The target is a lipoyl-binding domain-containing protein from Bacillaceae.

Target sequence: MMEYEVFPKRWGNGQIITSPVKGSVVCIRVETGGKVLEQELIVMIREERGNVKQILTGTNGIVDKVSVKVGDKVVRGDVLLFIKEVL

Starting nanobody, numbered sequentially along its chain: QVQLQESGGGLVQAGDSLRLSCTTSGSPLSHLPMGWFRQAPGEEREFGASIFPSGSTDYADSVKGRFTISRDNAKNTVYLQMNSLKAEDTAVYYCAALGRRSPGSNILRLYWGQGTQVTVSS

Predicted starting complex, target first:
């Protein structure tokens, strides 16, 4: 079962995307320097129960930094990536 | 682990100044990007100001020229000096920090305080 969540935290001229759940990173759909559109799928995280959480962007922008890799274990609040907003 | 505690909120009049404090523990302040966010009733939490370990600062347009973020590393405290307060500045103000989940970890986490209420009456 898939769930879609958007967790933008604006920080200066960009957004910090954090994990809403504890789990393992199973997919990263973006790379540093890549363009993203609002509501675009960026990361998938598998919870311990097996559910896969889909993490979406909250803004249009350029990926500034990807802070995780596939296989990383994360908990709620861990930073996944930084997006620089584009007007 | 990083723990944050805000203080200094209160009820003030439009045009007044107020200084908020955020004390950190668990990690040296000099190694953390820090920020202040605020949330008005019924609104999403919004960015106000940030300060980086380098001393570089950043501000939301709505507070530029009125608010100043600063830090005292010896006291592990980040400040938000708020001048020329307006009714629109009424909100709960949250201190935030980017820090490592644990010593030696490359995983970053966004830490939050519990917030301090600022109410500006006209």
């Amino acid at each position: 079962m898939m769930e879609y969540e958007v967790f933008p935290k604006r920080w200066g001229n960009g957004q910090i995307i954090t994990s809403p759940v504890k789990g393992s990173v199973v997919c990263i759909r973006v790379e540093t320097g890549g363009k993203v559109l609002e509501q675009e799928l960026i990361v998938m995280i598998r919870e311990e129960r097996g559910n896969v959480k889909q993490i979406l962007t909250g803004t249009n922008g350029i990926v500034d930094k990807v802070s995780v890799k596939v296989g990383d274990k994360v908990v709620r609040g861990d930073v996944l990536l930084f997006i620089k907003e584009v007007l | 682990q990083v723990q944050l505690q805000e203080s200094g909120g209160g009820l003030v009049q439009a045009g007044d100044s107020l200084r908020l404090s955020c004390t950190t523990s668990g990690s040296p302040l000099s190694h953390l990007p820090m920020g202040w966010f605020r949330q008005a009733p019924g609104e999403e939490r919004e960015f106000g100001a940030s300060i980086f370990p380098s001393g570089s600062t950043d501000y939301a347009d709505s507070v530029k020229g009125r608010f100043t973020i600063s830090r005292d590393n010896a006291k592990n405290t980040v400040y938000l000096q708020m001048n020329s307060l307006k009714a629109e500045d009424t909100a709960v103000y949250y201190c935030a920090a980017l820090g490592r989940r644990s010593p030696g970890s490359n995983i970053l986490r966004l830490y939050w305080g519990q917030g301090t209420q600022v109410t500006v009456s006209s």

Every structure and every effect on binding described here is computed rather than measured.

## Mutant 1: D58S and I107A

The starting nanobody, our first incumbent, has no reliable placement on the target, so the partners of its D58 (CDR2) and I107 (CDR3) are unknown. With D58S and I107A assessed together, the binder is predicted to perform much like the incumbent. Its placement stays uncertain, and neither swap is kept.

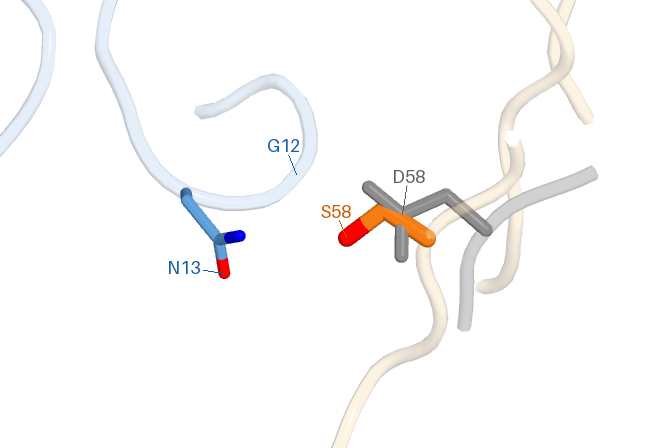
D58S is shown with target G12 and N13, with the old side chain gray, the new one orange and target residues blue. Here and below, any dashes link polar atoms that lie close in one sampled model; the discussion ignores those that don't recur across predictions.

## Mutant 2: R109W

Binder R109, in CDR3, also has no known partner. Consider R109W, which tends to worsen predicted binding. Trading a positive charge for a large aromatic ring yields no dependable structure to explain the loss, and arginine stays.

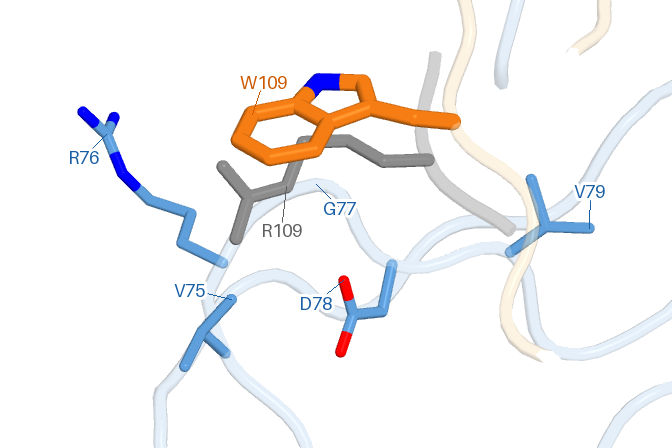
R109W is shown beside target V75, R76, G77, D78 and V79.

## Mutant 3: L98W

This swap enlarges CDR3 residue L98, whose contacts are unresolved. Against the target, L98W makes for a worse binder in the prediction. Tryptophan needs more room than leucine, but without a settled pose, crowding is only a guess. The swap is dropped.

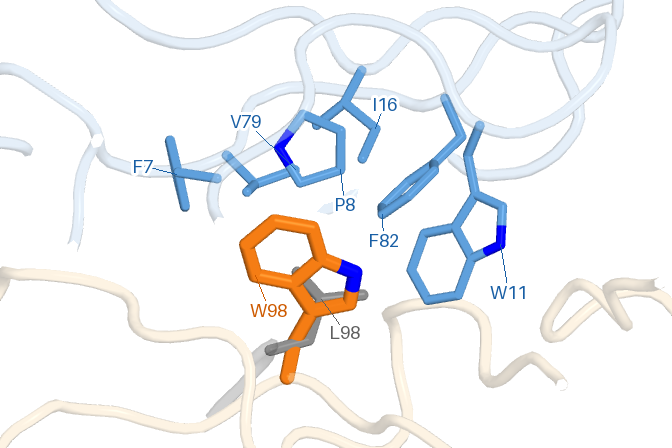
L98W is shown among target F7, P8, W11, I16, V79 and F82.

## Mutant 4: R101L and I107K

These swaps move a positive charge along CDR3, between two positions with no established contacts. When R101L and I107K are assessed, the binder is predicted to underperform the incumbent. The complex remains too uncertain to say why, and both are discarded.

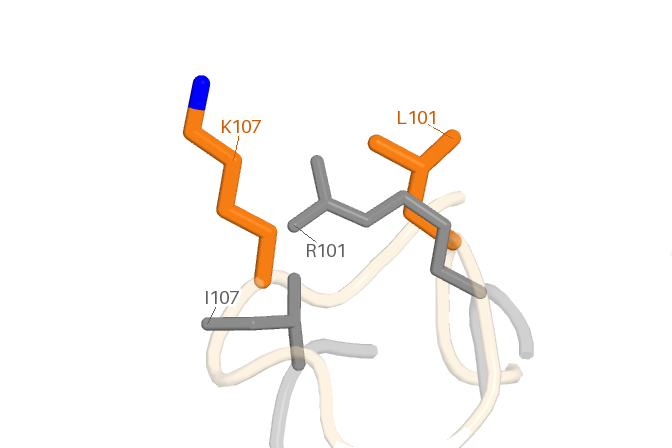
R101L and I107K are shown with the old binder laid onto the new pose and no target residue close enough to draw.

## Mutant 5: L110Y

What binder L110 touches from its place in CDR3 is unclear. Consider L110Y, which tends to weaken modelled binding. Tyrosine brings a ring and a hydroxyl, but no trustworthy pose shows how they fit. Leucine remains.

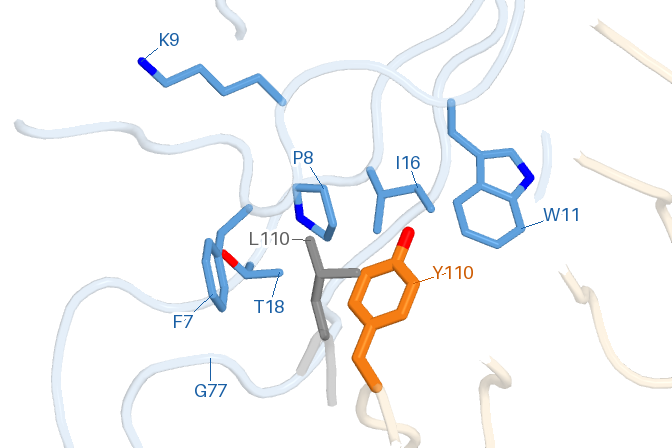
L110Y is shown with target residues including K9, W11, T18 and G77.

## Mutant 6: L98E and I107T

Two hydrophobic CDR3 residues with undetermined partners become polar. Against the target, L98E with I107T makes for a poorer predicted binder. Losing nonpolar surface may matter, though there is no firm structure to check. The incumbent stands.

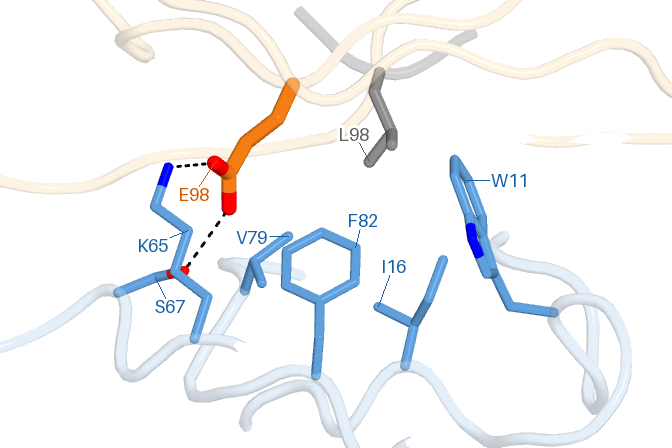
L98E is shown with target W11, I16, K65, S67, V79 and F82.

## Mutant 7: P33N

Binder P33 lies in CDR1, with no contacts that can be assigned. With P33N assessed, the binder is predicted to outperform the incumbent. A credible pose now emerges, with N33 resting against target W11. Replacing rigid proline with a small amide may let the loop settle around that ring. P33N is carried forward.

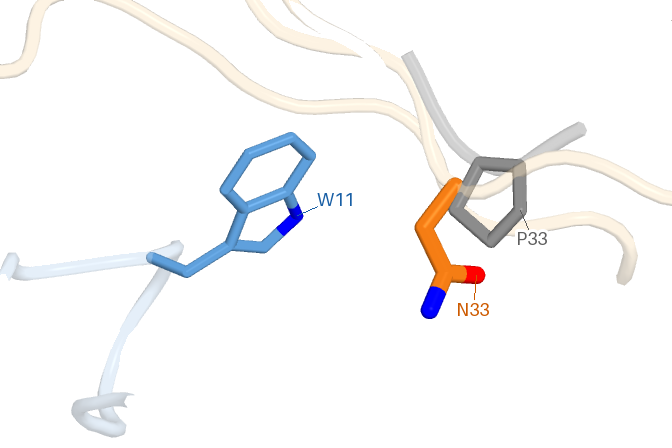
P33N is shown next to target W11.

## Mutant 8: N33F and I107N

In the incumbent, N33 touches target W11, while I107 lies against target D72 and D78. Consider N33F with I107N, which is expected to worsen binding greatly. The reliable pose disappears. Phenylalanine may crowd target W11, or asparagine may pack less well than isoleucine, but the two effects cannot be separated. Neither swap is kept.

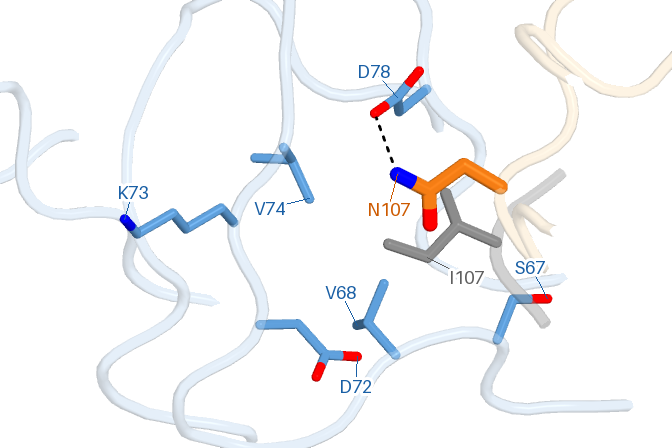
I107N is shown with target S67, V68, D72, K73, V74 and D78.

## Mutant 9: R109H

Binder R109 leans on target D78 and forms a salt bridge with it. Against the target, R109H makes for a far better predicted binder. H109 hydrogen-bonds to the backbone of target G77 and D78 and to the D78 side chain, and sits against G77. Binder R101 also gains contact with target V75 and D78.

Glycine leaves its backbone accessible, and compact histidine probably fits there more closely than long arginine, repaying the lost salt bridge. This mutant becomes the incumbent.

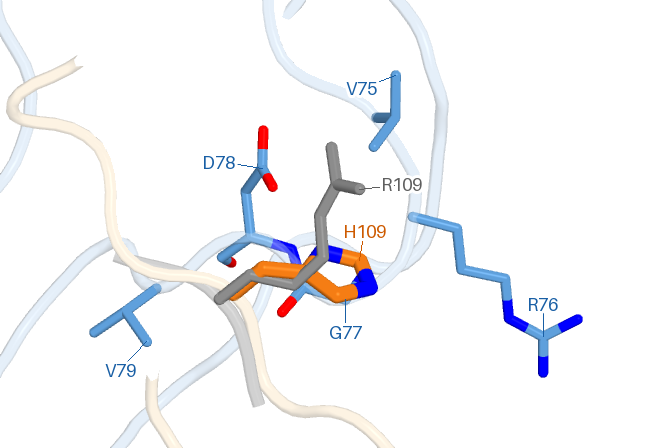
R109H is shown along the target stretch from V75 to V79.

## Mutant 10: D58N and N106R

Binder D58 touches target G12, while N106 in CDR3 has no lasting partner. Assessed with D58N and N106R, the binder is predicted to beat the incumbent. N58 keeps the contact and adds a hydrogen bond to target N13. R106 forms a salt bridge with target D72, though it also lies against the like-charged target K69, and binder R101 loses target V75. Either new polar link could explain the gain, and both swaps are kept.

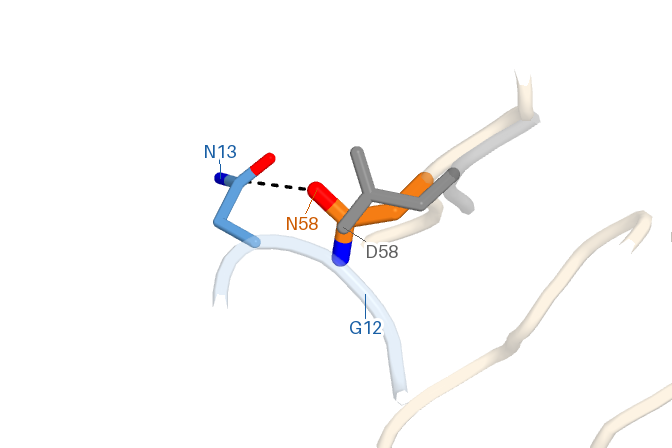
D58N is shown beside target G12 and N13.

## Mutant 11: N33P and H109R

Binder N33 now both touches and hydrogen-bonds to target W11, and H109 bonds to target G77 and D78. Consider restoring the starting residues with N33P and H109R, which sharply worsens predicted binding. Proline only grazes W11, and arginine regains the D78 salt bridge but gives up G77.

Binder S50 loses target W11, and binder L110 loses target T18 and its backbone bond to G77. New contacts from binder F52 to target W11 and binder L98 to target F82 evidently fall short. Together, N33 and H109 seem to help seat the surrounding interface, and they stay.

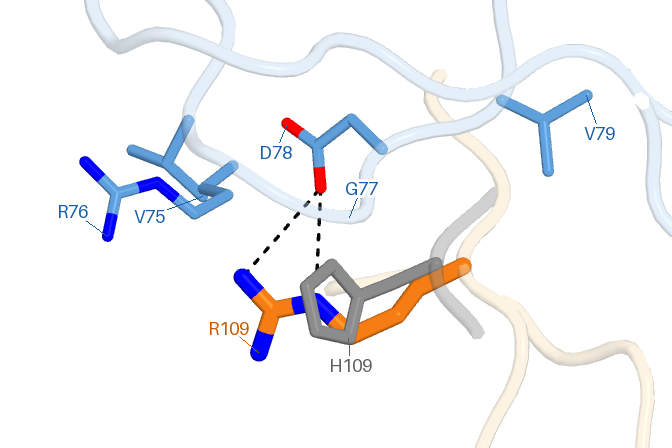
H109R is shown with target V75, R76, G77, D78 and V79.

## Mutant 12: S102G

Binder S102, in CDR3, makes no persistent contact. Against the target, S102G makes for an essentially unchanged binder in the prediction. Glycine finds no partner either, suggesting that this side chain contributes little. The incumbent keeps serine.

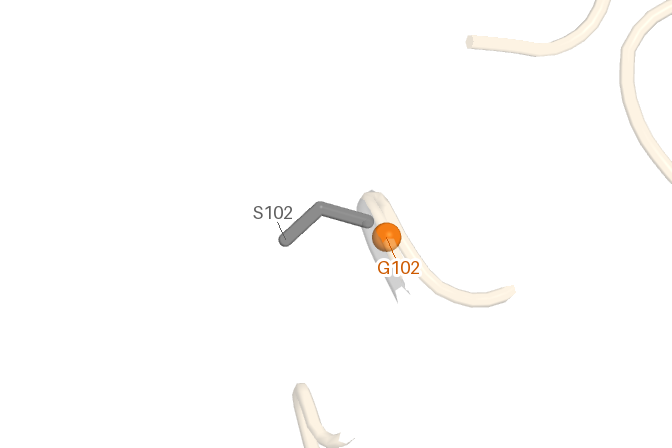
S102G is shown with no target residue near enough to draw.

## Mutant 13: R101K and L108I

Binder R101 hydrogen-bonds to the backbone of target K73 and meets target D78 through packing and a salt bridge. Binder L108, also in CDR3, pairs backbones with target V79 and touches both V79 and F82. With R101K and L108I assessed, the binder is predicted to outperform the incumbent.

Lysine keeps all of arginine's contacts, while isoleucine keeps V79 and loses F82, so the contacts do not explain the gain. Possibly beta-branched isoleucine favors the extended shape that backbone pairing needs. Both swaps go forward.

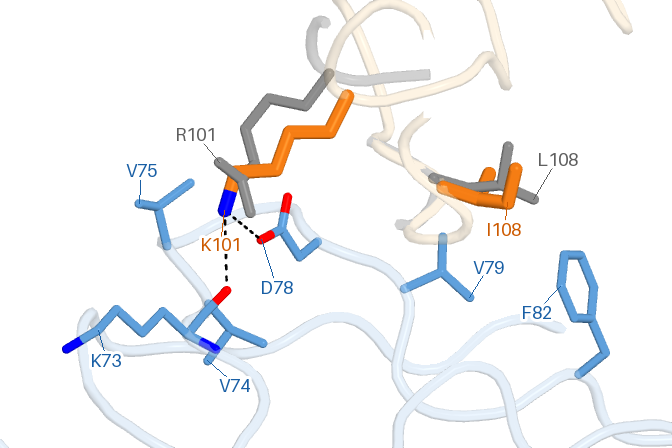
R101K and L108I are shown with target K73, V74, V75, D78, V79 and F82.

## Mutant 14: R106P

Binder R106 bridges to target D72 and lies against target K69. Consider R106P, which is expected to weaken binding severely. The nanobody adopts a different pose, where P106 touches target P20 and its backbone hydrogen-bonds to target T18. The lost salt bridge, proline's constraint on the loop, or both may be responsible. Arginine is retained.

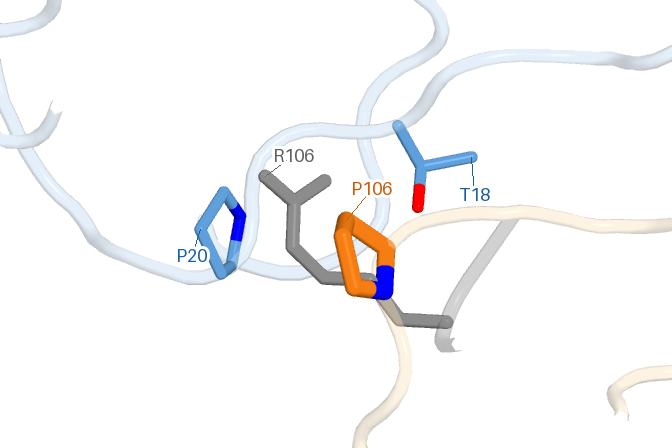
R106P is shown near target T18 and P20, with the old binder laid onto the new pose.

## Mutant 15: Y59T

Binder Y59, in CDR2, hydrogen-bonds through its backbone to target R10. Against the target, Y59T makes for a binder of about the same predicted strength. T59 has no stable contact, so that bond appears dispensable. The swap is not adopted.

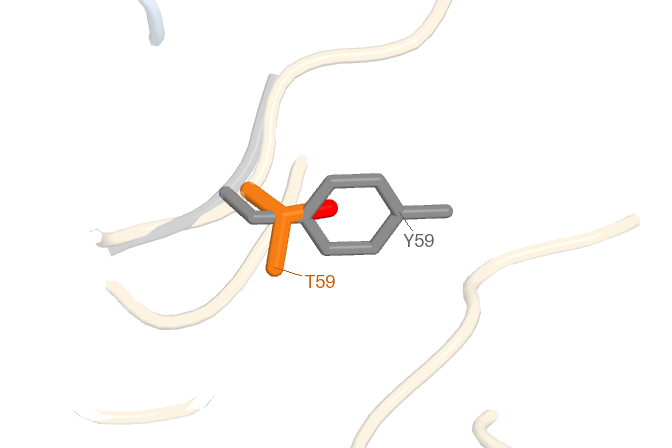
Y59T is shown without target residues, as none is close enough to draw.

## Mutant 16: N33L and L98Q

Binder N33 and L98 both press against target W11, and N33 also hydrogen-bonds to it. Once N33L and L98Q are assessed, the binder is predicted to fall far below the incumbent. Both new residues still touch W11, and Q98 reaches target I16, but the hydrogen bond is gone. Binder F47 loses target R10, and binder N58 loses target G12 and N13.

The pair still offers a leucine and an amide, in exchanged places, so the position of each probably matters. Both swaps are rejected.

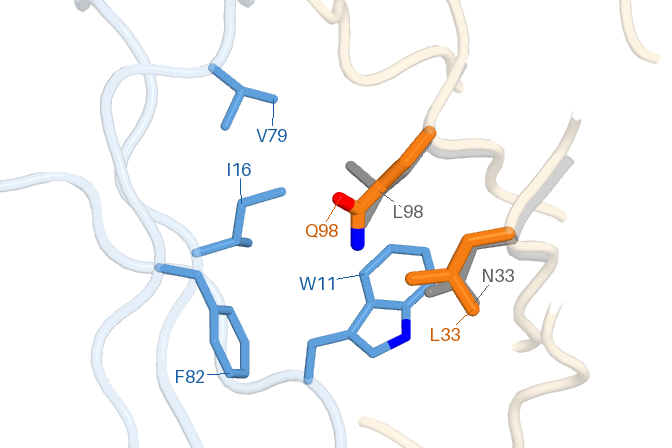
N33L and L98Q are shown with target W11, I16, V79 and F82.

## Mutant 17: I108N and L110H

Binder I108 and L110 pair backbones with target V79 and G77, respectively. I108 also rests on V79, and L110 on target K9, W11 and T18. Consider I108N with L110H, which tends to make predicted binding much worse. No dependable pose survives. These more polar side chains may remove packing that holds the backbones together, though neither can be blamed alone. The incumbent stays.

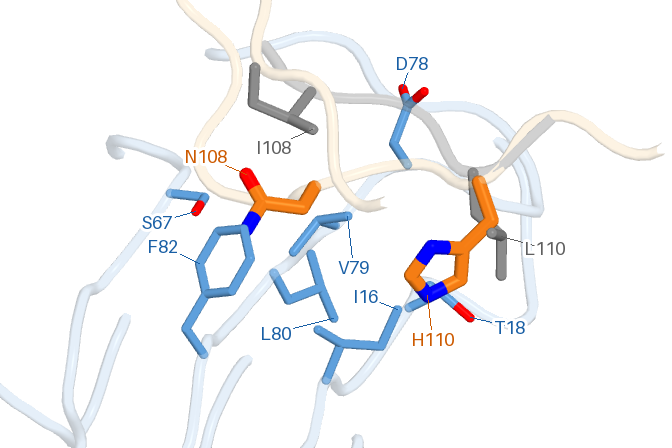
I108N and L110H are shown with the mutant laid onto the earlier pose, near target residues including I16, T18, D78, V79 and F82.

## Mutant 18: K101R

Binder K101 bonds to the backbone of target K73 and lies against target D78 in a salt bridge. Against the target, K101R makes for a binder predicted to be about as good. Arginine makes the same contacts, so either positive residue seems to serve, which points to L108I as the likely source of the gain in mutant 13. Lysine stays.

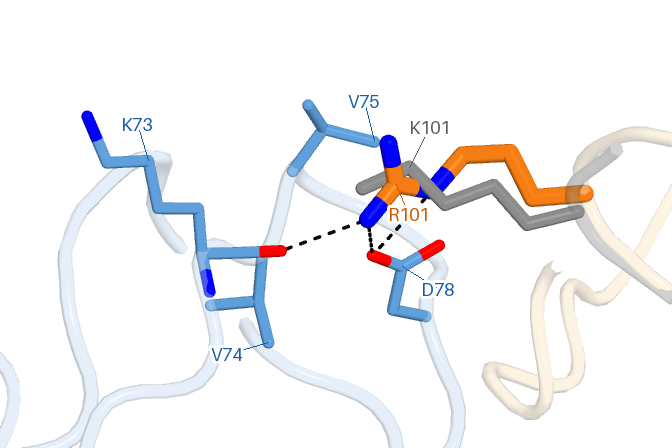
K101R is shown with target K73, V74, V75 and D78.

## The resulting nanobody

Mutant 13 is the best design overall, carrying P33N, D58N, R101K, N106R, L108I and R109H. It is predicted to bind far better than the start, through a confidently modelled interface.

Final sequence: QVQLQESGGGLVQAGDSLRLSCTTSGSPLSHLNMGWFRQAPGEEREFGASIFPSGSTNYADSVKGRFTISRDNAKNTVYLQMNSLKAEDTAVYYCAALGRKSPGSRIIHLYWGQGTQVTVSS

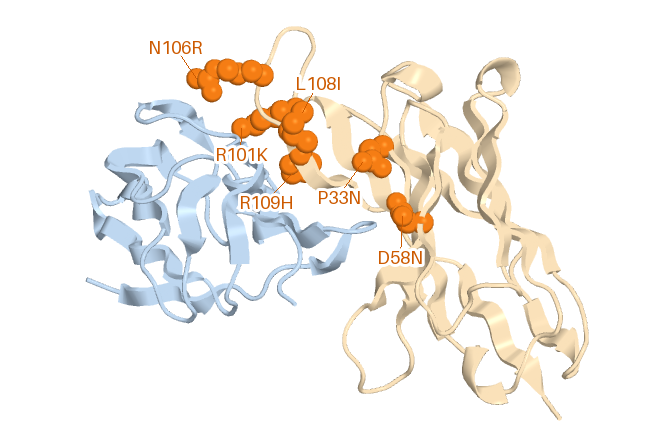
The whole final complex is shown with the target pale blue, the binder pale orange and the side chains that differ from the start as orange spheres.

## What this target wants

The predictions favor a binder that surrounds target W11 with mostly nonpolar side chains and a well-placed hydrogen bond. Binder F37, F47, S50, A96, L98 and L110 line this site, and the small amide of N33 supplies the bond. Leucine is preferred at 98 and 110, where the larger aromatics tried fare worse. Nearby, binder N58 offers an amide to target N13, though its benefit is never separated from that of R106.

They also favor a CDR3 that runs along target G77 to V79. Hydrophobic I108 and L110 pair backbones with that stretch, and compact H109 hydrogen-bonds to it. Positive side chains at binder 101 and 106 meet target D78 and D72, respectively, with binder I107 lying against both acids.

The predictions disfavor proline at binder 33 or 106 and arginine or tryptophan at 109. On the evidence of paired swaps only, they also discourage hydrophobic replacements at 33 and polar ones at 98, 107, 108 and 110. The swaps tried at binder 59 and 102 make little predicted difference.